# Fitting an antibody to Cas2

The surface this antibody Fv covers on Cas2, a CRISPR-associated endoribonuclease from Desulfovibrio, is made of beta strands, neighbouring helices and a bit of loop. It mixes hydrophobic side chains with arginines and acidic residues. Every structure here is computed, and every binding outcome is inferred from those models rather than measured.

Target sequence: MDGHYLVLYDIADNRRLARAASIVLDYGVRVQRSVYEVYLTQHTLQVLQCRLAAVIDPEEDGVKIFPLCESCAGRRRACGATLPQASEPLPWTVI

Starting antibody: VH: EVQLVESGGGVVQPGRSLRLSCAASEFTFSDYTMHWVRQAPGKGLEWVALITHPGNIKYYADSVKGRFTISRDNSKNTLYLQMNSLRAEDTAVYYCARSFFDDESGSFGLDVWGQGTTVTVSS VL: EIVMTQSPAFMSATPGDKVNISCKASQDIETDLNWYQQKPGEAAIFIIQEVSTVRPGISPRFSGSGYGTDFTLTINNIESEDAAYYFCLQTEELPWTFGGGTKVEIK

Folding the sequences together gives this model.
Amino acid sequence: MDGHYLVLYDIADNRRLARAASIVLDYGVRVQRSVYEVYLTQHTLQVLQCRLAAVIDPEEDGVKIFPLCESCAGRRRACGATLPQASEPLPWTVI
Amino acid sequence: EVQLVESGGGVVQPGRSLRLSCAASEFTFSDYTMHWVRQAPGKGLEWVALITHPGNIKYYADSVKGRFTISRDNSKNTLYLQMNSLRAEDTAVYYCARSFFDDESGSFGLDVWGQGTTVTVSS
Amino acid sequence: EIVMTQSPAFMSATPGDKVNISCKASQDIETDLNWYQQKPGEAAIFIIQEVSTVRPGISPRFSGSGYGTDFTLTINNIESEDAAYYFCLQTEELPWTFGGGTKVEIK
Repeated sequence: MDGHYLVLYDIADNRRLARAASIVLDYGVRVQRSVYEVYLTQHTLQVLQCRLAAVIDPEEDGVKIFPLCESCAGRRRACGATLPQASEPLPWTVI
Repeated sequence: EVQLVESGGGVVQPGRSLRLSCAASEFTFSDYTMHWVRQAPGKGLEWVALITHPGNIKYYADSVKGRFTISRDNSKNTLYLQMNSLRAEDTAVYYCARSFFDDESGSFGLDVWGQGTTVTVSS
Repeated sequence: EIVMTQSPAFMSATPGDKVNISCKASQDIETDLNWYQQKPGEAAIFIIQEVSTVRPGISPRFSGSGYGTDFTLTINNIESEDAAYYFCLQTEELPWTFGGGTKVEIK
């Protein structure tokens, strides 16, 4: 089953950064620097993980892959898509 | 030579629909993310939409979201833009453009543009 | 979304002049900035990649500089064929956004 995912990475070296981007672009689109939206099956998720592991430096680099639910995808914002904040009221929440 | 040729523009009334096509040649169309960009008369350029190479991810500008649908047929090397509920502010020259990615620097761009097709929405 | 502010909107130059066009981003886009040239009734041409890299087939009279939020396109020894509309494009994040453009005329 295809799933919608958010791929984020923090890669210290520009050459590894470009290589990681090239890999992820096979599966999706860059929405901002080092942030991608992709569609993956269970199999292609494993393939993507293996391909990224082959180019990153585990001591300097990090990759995170988050499932993106339908409602979360509809809440994407200019400052980067994040899951809804905690349910507790913020100072600006209607009482 | 790599070419993109838009077609399907015309004059339509507000609220009507129009479908644009973009024929690609001299490159492997199915390898590239494709974009639509528009330019209203006497104004700057506005990015409209993109579609990824297999067609599974689409992204739209807020000004057209819900009214426009980008699609592609990789077997025909053709990009489409279905424009519904057209408004006067949709009047523009519409360009298709090919996404560019430099795998050495990691930079993005729009490296090939068509000549455009004109859409006029007026009563 | 990132607002790209371009100046001047219009300029007139004499052949041989050095021309500078400014593009400013509303937030840090590092080096995700491209320049395009568009002549009336024609498709845009990609001239400068990633701030400063001149595209293949583009005259070395074109150059670019900048980082973060402030960017400049420079046309050295301007010629009559350079009369065109010039605009920047940020690719840092979707939606990609263009500067308002600079129309350059040659006397």

Numbering is sequential along each chain and follows no antibody scheme. Antibody residues are marked heavy or light. Each mutant is compared with the parent, the best design up to that point.

## CDR-L3 and CDR-H2

Problem: Light Thr91 hydrogen-bonds through its backbone to target Arg30. What happens with glycine in place of Thr91?

Solution: The mutation is predicted to diminish binding, so threonine stays. The model finds no reliable placement for the mutant. Glycine could make the same backbone bond, but its flexibility may unsettle the loop that presents it.

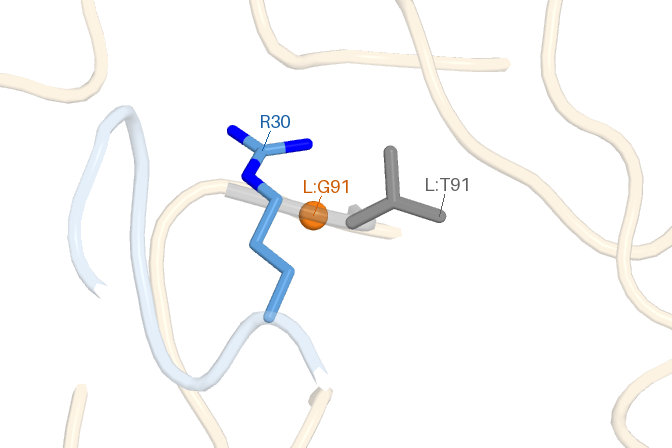
Glycine (new, orange) in place of light Thr91 (old, gray), with target Arg30 (blue). Here and below, any dashes link polar atoms that lie close in one sampled model; the description keeps to bonds found in a majority of the models.

Problem: Heavy His53 hydrogen-bonds to the backbone of target Asp26. What does lysine in place of His53 do?

Solution: It is predicted to boost binding, and this mutant becomes the parent. Lys53 forms a salt bridge with target Asp26, while heavy Tyr59 gains contact with target Arg76. A longer, dependably positive side chain probably suits the aspartate better.

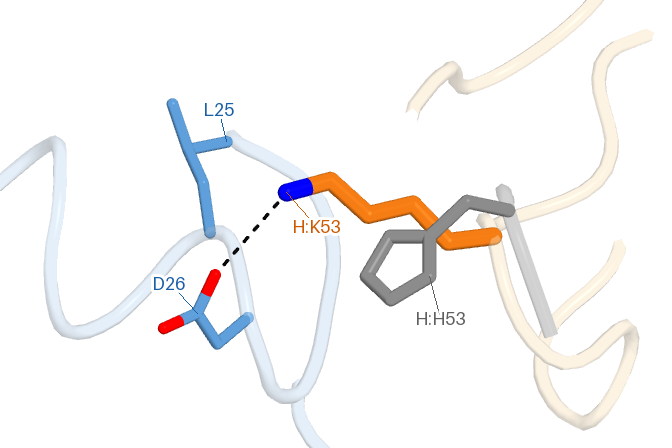
Lysine in place of heavy His53, with target Leu25 and Asp26.

Problem: Light Glu93 rests against target Gln32. How does asparagine in place of Glu93 fare?

Solution: Predicted binding is about the same, and the parent is kept. Asn93 still meets target Gln32, suggesting that this contact needs no charge. Heavy Tyr59 adds packing on target Val29 and Glu37 and a hydrogen bond to the latter, without evident benefit.

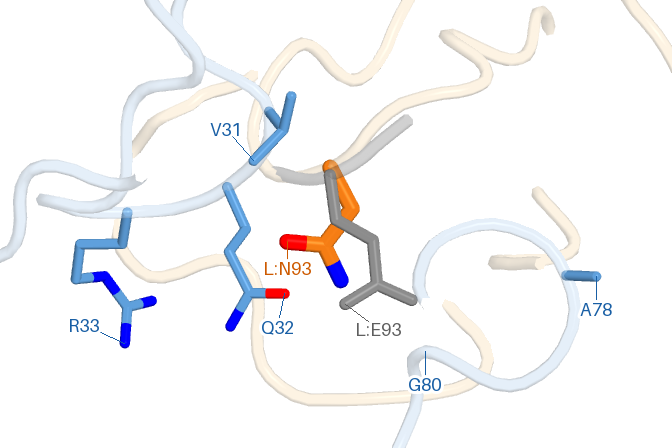
Asparagine in place of light Glu93, with target Val31, Gln32 and Arg33.

Problem: Heavy Asn56 lies against target Tyr39. What follows from threonine in place of Asn56?

Solution: A large boost in binding is predicted, and the mutation is carried forward. Thr56 also touches target Tyr39. Heavy Lys53 now packs against target Leu25 and Asp26, and heavy Tyr59 trades target Arg76 for Val29. Threonine's branched, less polar side chain may fit the ring better or steady the loop.

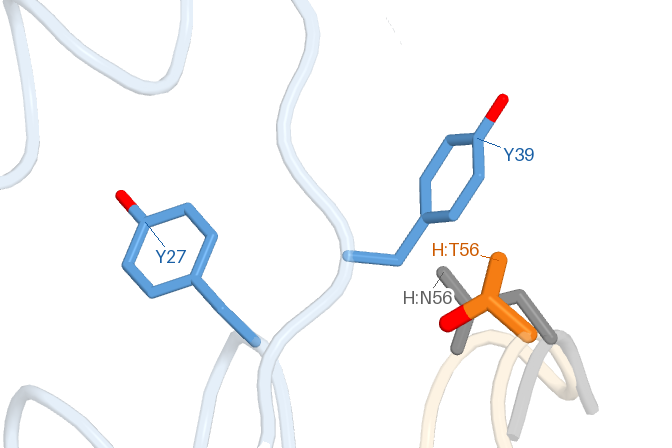
Threonine in place of heavy Asn56, with target Tyr27 and Tyr39.

## The heavy chain against helix and strands

Problem: Heavy Phe108, in CDR-H3, contacts target Leu25 on a helix and Arg30 on a strand. What is the effect of serine in place of Phe108?

Solution: Serine is predicted to diminish binding and is not kept. It makes no lasting target contact, probably being too small to fill the ring's space. Light Glu92 gains a salt bridge and a backbone hydrogen bond to target Arg30, which apparently do not compensate.

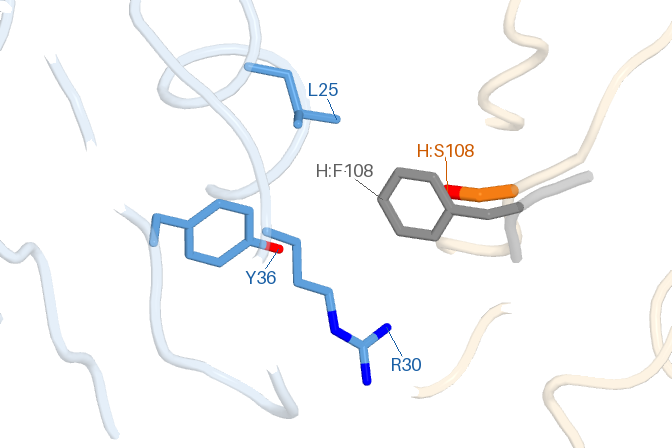
Serine in place of heavy Phe108, with target Leu25, Arg30 and Tyr36.

Problem: Heavy Ile57, in CDR-H2, lies along the target strand at Glu37, Val38 and Tyr39. What about asparagine in place of Ile57?

Solution: This is predicted to diminish binding sharply, and the parent stands. No trustworthy complex emerges, so the new contacts are unknown. A polar amide is likely a poor substitute for hydrophobic packing along this strand.

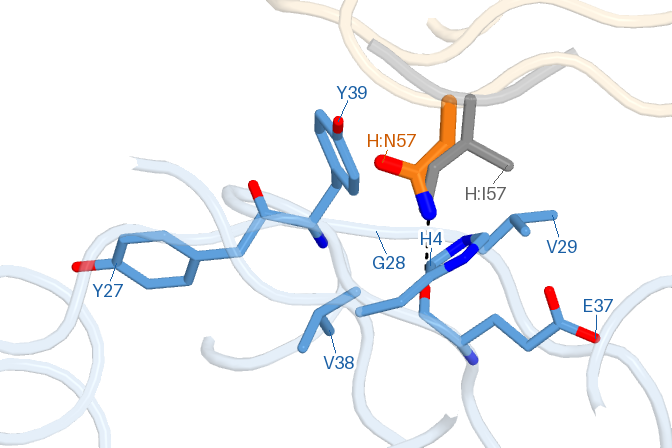
Asparagine in place of heavy Ile57, with target Glu37, Val38 and Tyr39.

Problem: Heavy Gly106, in CDR-H3, only grazes target Ala18 and Arg30. What comes of arginine in place of Gly106?

Solution: The prediction is diminished binding, so glycine remains. Arg106 reaches target Leu17 and Ala18, added contacts that do not explain the loss. The loop may need glycine's flexibility, or positive charge may be unwelcome near the target's arginines.

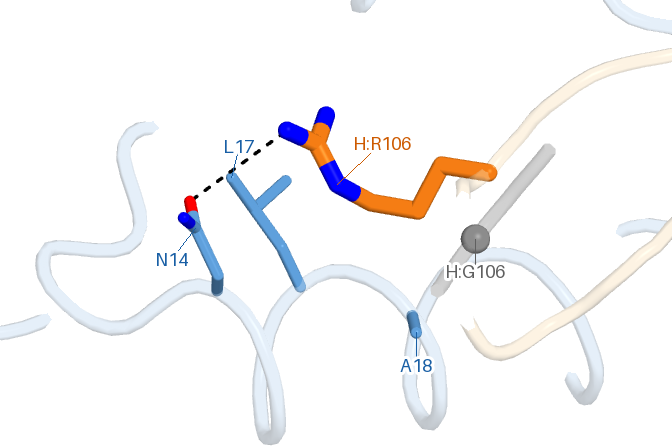
Arginine in place of heavy Gly106, with target Asn14, Leu17 and Ala18.

Problem: Heavy Tyr59, in CDR-H2, covers target Val29, Val31 and Glu37 and hydrogen-bonds to that glutamate. How does asparagine in place of Tyr59 compare?

Solution: It is predicted to diminish binding, and tyrosine is retained. Asn59 has no persistent contact with the target. It can form hydrogen bonds, but presumably lacks the reach and broad surface of the ring.

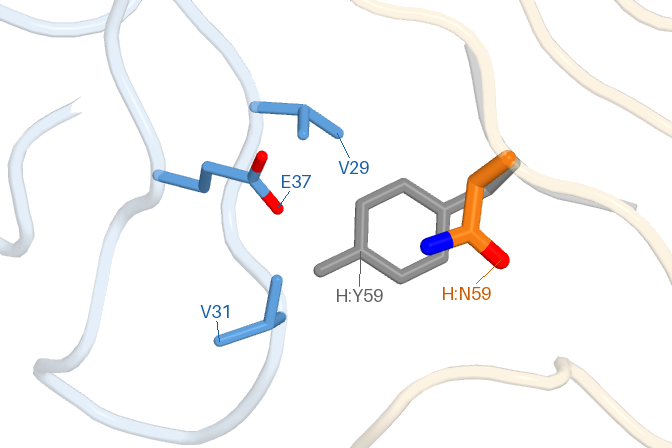
Asparagine in place of heavy Tyr59, with target Val29, Val31 and Glu37.

Problem: Heavy Thr52, in CDR-H2, sits against target Gly28 and Val29. What does methionine in place of Thr52 bring?

Solution: Greatly diminished binding is predicted, leaving the parent unchanged. The mutant cannot be placed on the target with confidence. Methionine may be too long for a position so close to the strand.

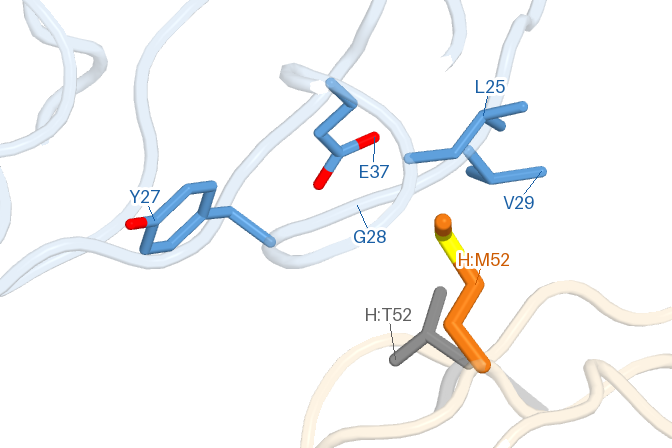
Methionine in place of heavy Thr52, overlaid on the parent's pose, with target Gly28 and Val29.

Problem: Heavy Phe108 spans target Leu25 and Arg30. What happens with isoleucine in place of Phe108?

Solution: Isoleucine is predicted to diminish binding, so phenylalanine stays. Ile108 touches target Arg30 but misses Leu25. Together with the serine mutant, this suggests that the position needs reach as well as hydrophobicity.

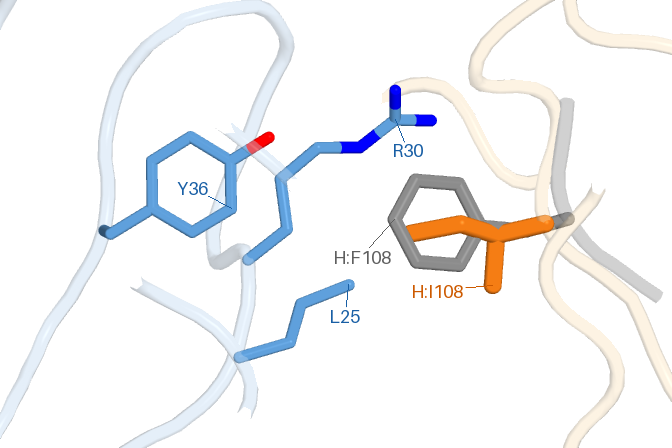
Isoleucine in place of heavy Phe108, with target Leu25, Arg30 and Tyr36.

Problem: Heavy Phe101, in CDR-H3, lies on the target helix at Ala21, Ser22 and Leu25. How does leucine in place of Phe101 fare?

Solution: The mutation is predicted to diminish binding and is dropped. Leu101 meets the same residues, while heavy Ile57 gains contact with target His4 and heavy Lys53 loses its packing against target Asp26. These contacts give no clear explanation, though a flat ring may cover the helix more fully.

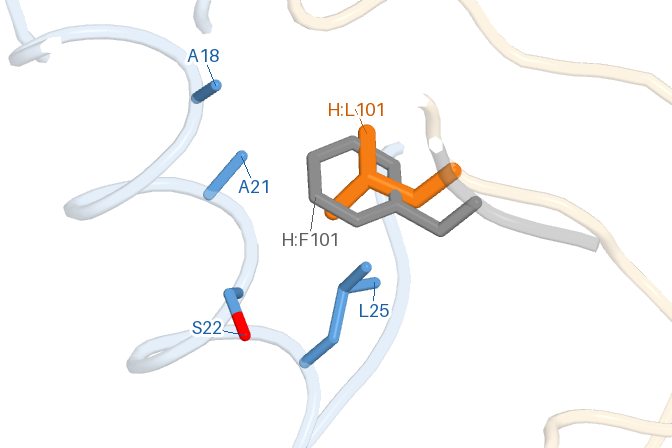
Leucine in place of heavy Phe101, with target Ala21, Ser22 and Leu25.

## The target strands and their borders

Problem: Heavy Thr52 contacts target Gly28 and Val29. Light Glu92 meets target Arg33 through packing, a salt bridge and a backbone-to-backbone hydrogen bond. What results from asparagine in place of heavy Thr52 together with aspartate in place of light Glu92?

Solution: The pair is predicted to boost binding, and both mutations enter the parent. Asn52 only brushes target Tyr27, Gly28 and Val29. Asp92 keeps the salt bridge and backbone bond to target Arg33 without the packing, and the backbone of light Ile29 gains a hydrogen bond to that arginine. Packing is lost between heavy Lys53 and target Asp26, and between heavy Ile57 and target Tyr39.

The shorter acid may let the arginine settle toward CDR-L1, and compact asparagine may fit where methionine seemingly does not. Neither mutation is tested alone, so neither can take the credit.

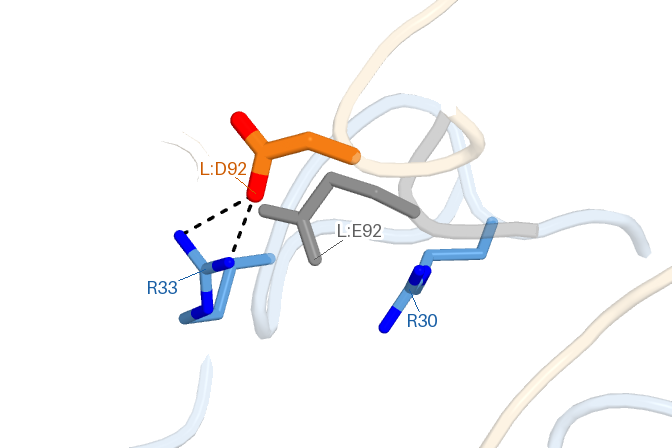
Aspartate in place of light Glu92, with target Arg30 and Arg33.

Problem: Heavy Pro54, in CDR-H2, has only glancing contact with target Asp26. What does arginine in place of Pro54 do?

Solution: Predicted binding hardly moves, and proline stays. Arg54 hydrogen-bonds to the backbone of target Asp26 and leans on target Tyr27, while heavy Ile57 picks up target Val29 and Tyr39. However, light Asp32 loses its salt bridge to target Arg30, so gains and losses may cancel.

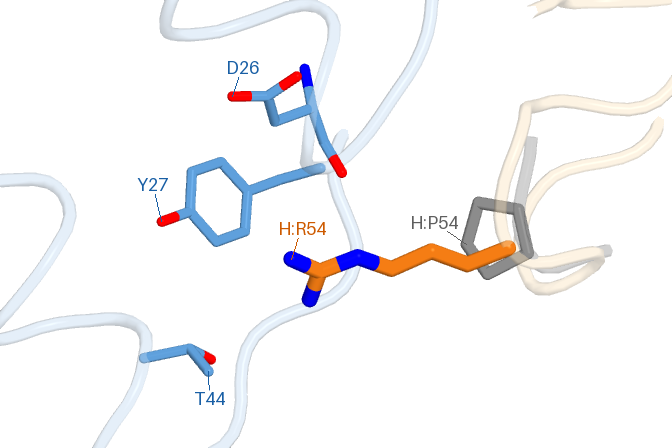
Arginine in place of heavy Pro54, with target Asp26, Tyr27 and Thr44.

Problem: Heavy Asp103, in CDR-H3, skims target Ala18, and light Glu93 rests on target Gln32. What follows from glutamate in place of heavy Asp103 plus alanine in place of light Glu93?

Solution: Together they leave predicted binding essentially unchanged, and neither is adopted. Glu103 hydrogen-bonds to target Ser22, and Ala93 still touches target Gln32. Light position 93 again looks tolerant, although the two mutations could offset each other.

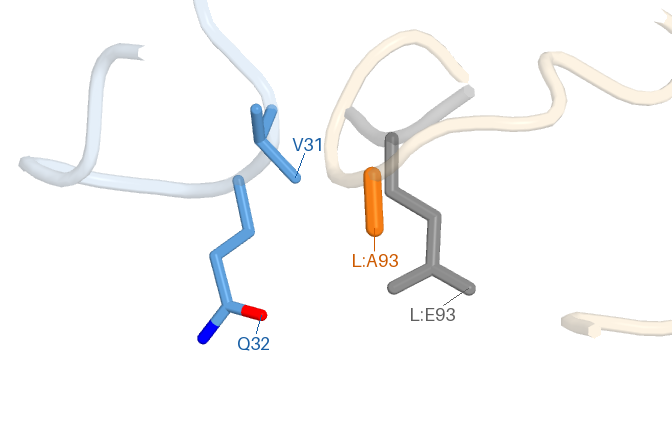
Alanine in place of light Glu93, with target Val31 and Gln32.

Problem: Heavy Thr56 packs against target Tyr39. In the present parent, what is the effect of asparagine in place of Thr56?

Solution: This reversal is predicted to diminish binding greatly, so threonine stays. Asn56 keeps the packing and adds a hydrogen bond to the backbone of target Tyr39, while heavy Ile57 gains target Val29 and Tyr39. The contacts do not account for the loss. Threonine is favored in both backgrounds, perhaps because it shapes the loop or costs less to remove from water.

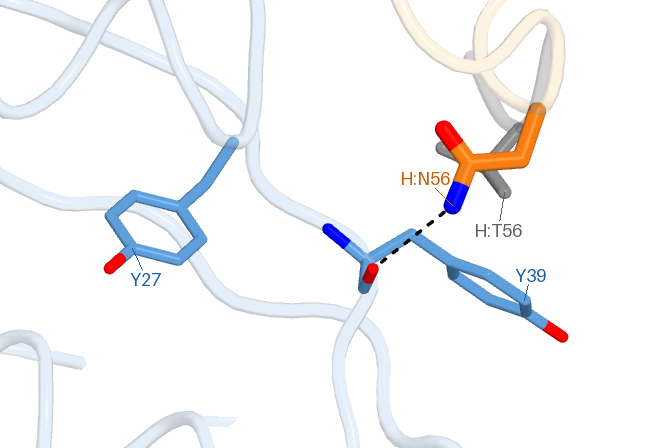
Asparagine in place of heavy Thr56, with target Tyr27 and Tyr39.

## The whole interface

The best design has asparagine in place of heavy Thr52, lysine in place of heavy His53, threonine in place of heavy Asn56 and aspartate in place of light Glu92. Together these are predicted to boost binding greatly over the start, and the interface is modelled with confidence.

Final antibody: VH: EVQLVESGGGVVQPGRSLRLSCAASEFTFSDYTMHWVRQAPGKGLEWVALINKPGTIKYYADSVKGRFTISRDNSKNTLYLQMNSLRAEDTAVYYCARSFFDDESGSFGLDVWGQGTTVTVSS VL: EIVMTQSPAFMSATPGDKVNISCKASQDIETDLNWYQQKPGEAAIFIIQEVSTVRPGISPRFSGSGYGTDFTLTINNIESEDAAYYFCLQTDELPWTFGGGTKVEIK

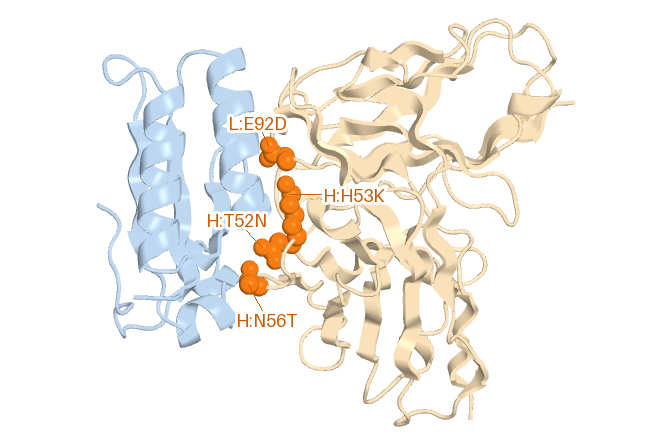
The final complex, with Cas2 pale blue, the antibody pale orange and the side chains that differ from the start as orange spheres.

On the heavy chain, the predictions favor aromatic rings at Phe101 and Phe108 around target Leu25, and at Tyr59 over target Val29, Val31 and Glu37. They also favor branched Thr56 and hydrophobic Ile57 along the target strand from Glu37 to Tyr39, and positive Lys53 opposite target Asp26.

On the light chain, the favored design sets acidic Glu30, Asp32 and Asp92 around target Arg33, with Asp32 also reaching Arg30. Light Thr91 and Leu94 supply backbone hydrogen bonds to target Arg30 and Val31, respectively. Light Glu30, Asp32 and Leu94 are untested by mutation, and light Asp92 is supported only in combination with heavy Asn52.

Light position 93 and heavy positions 54 and 103 appear tolerant of the changes tried. The predictions argue against replacing the heavy-chain rings with smaller side chains, and against methionine at heavy 52, asparagine at heavy 56 or 57, arginine at heavy 106 and glycine at light 91.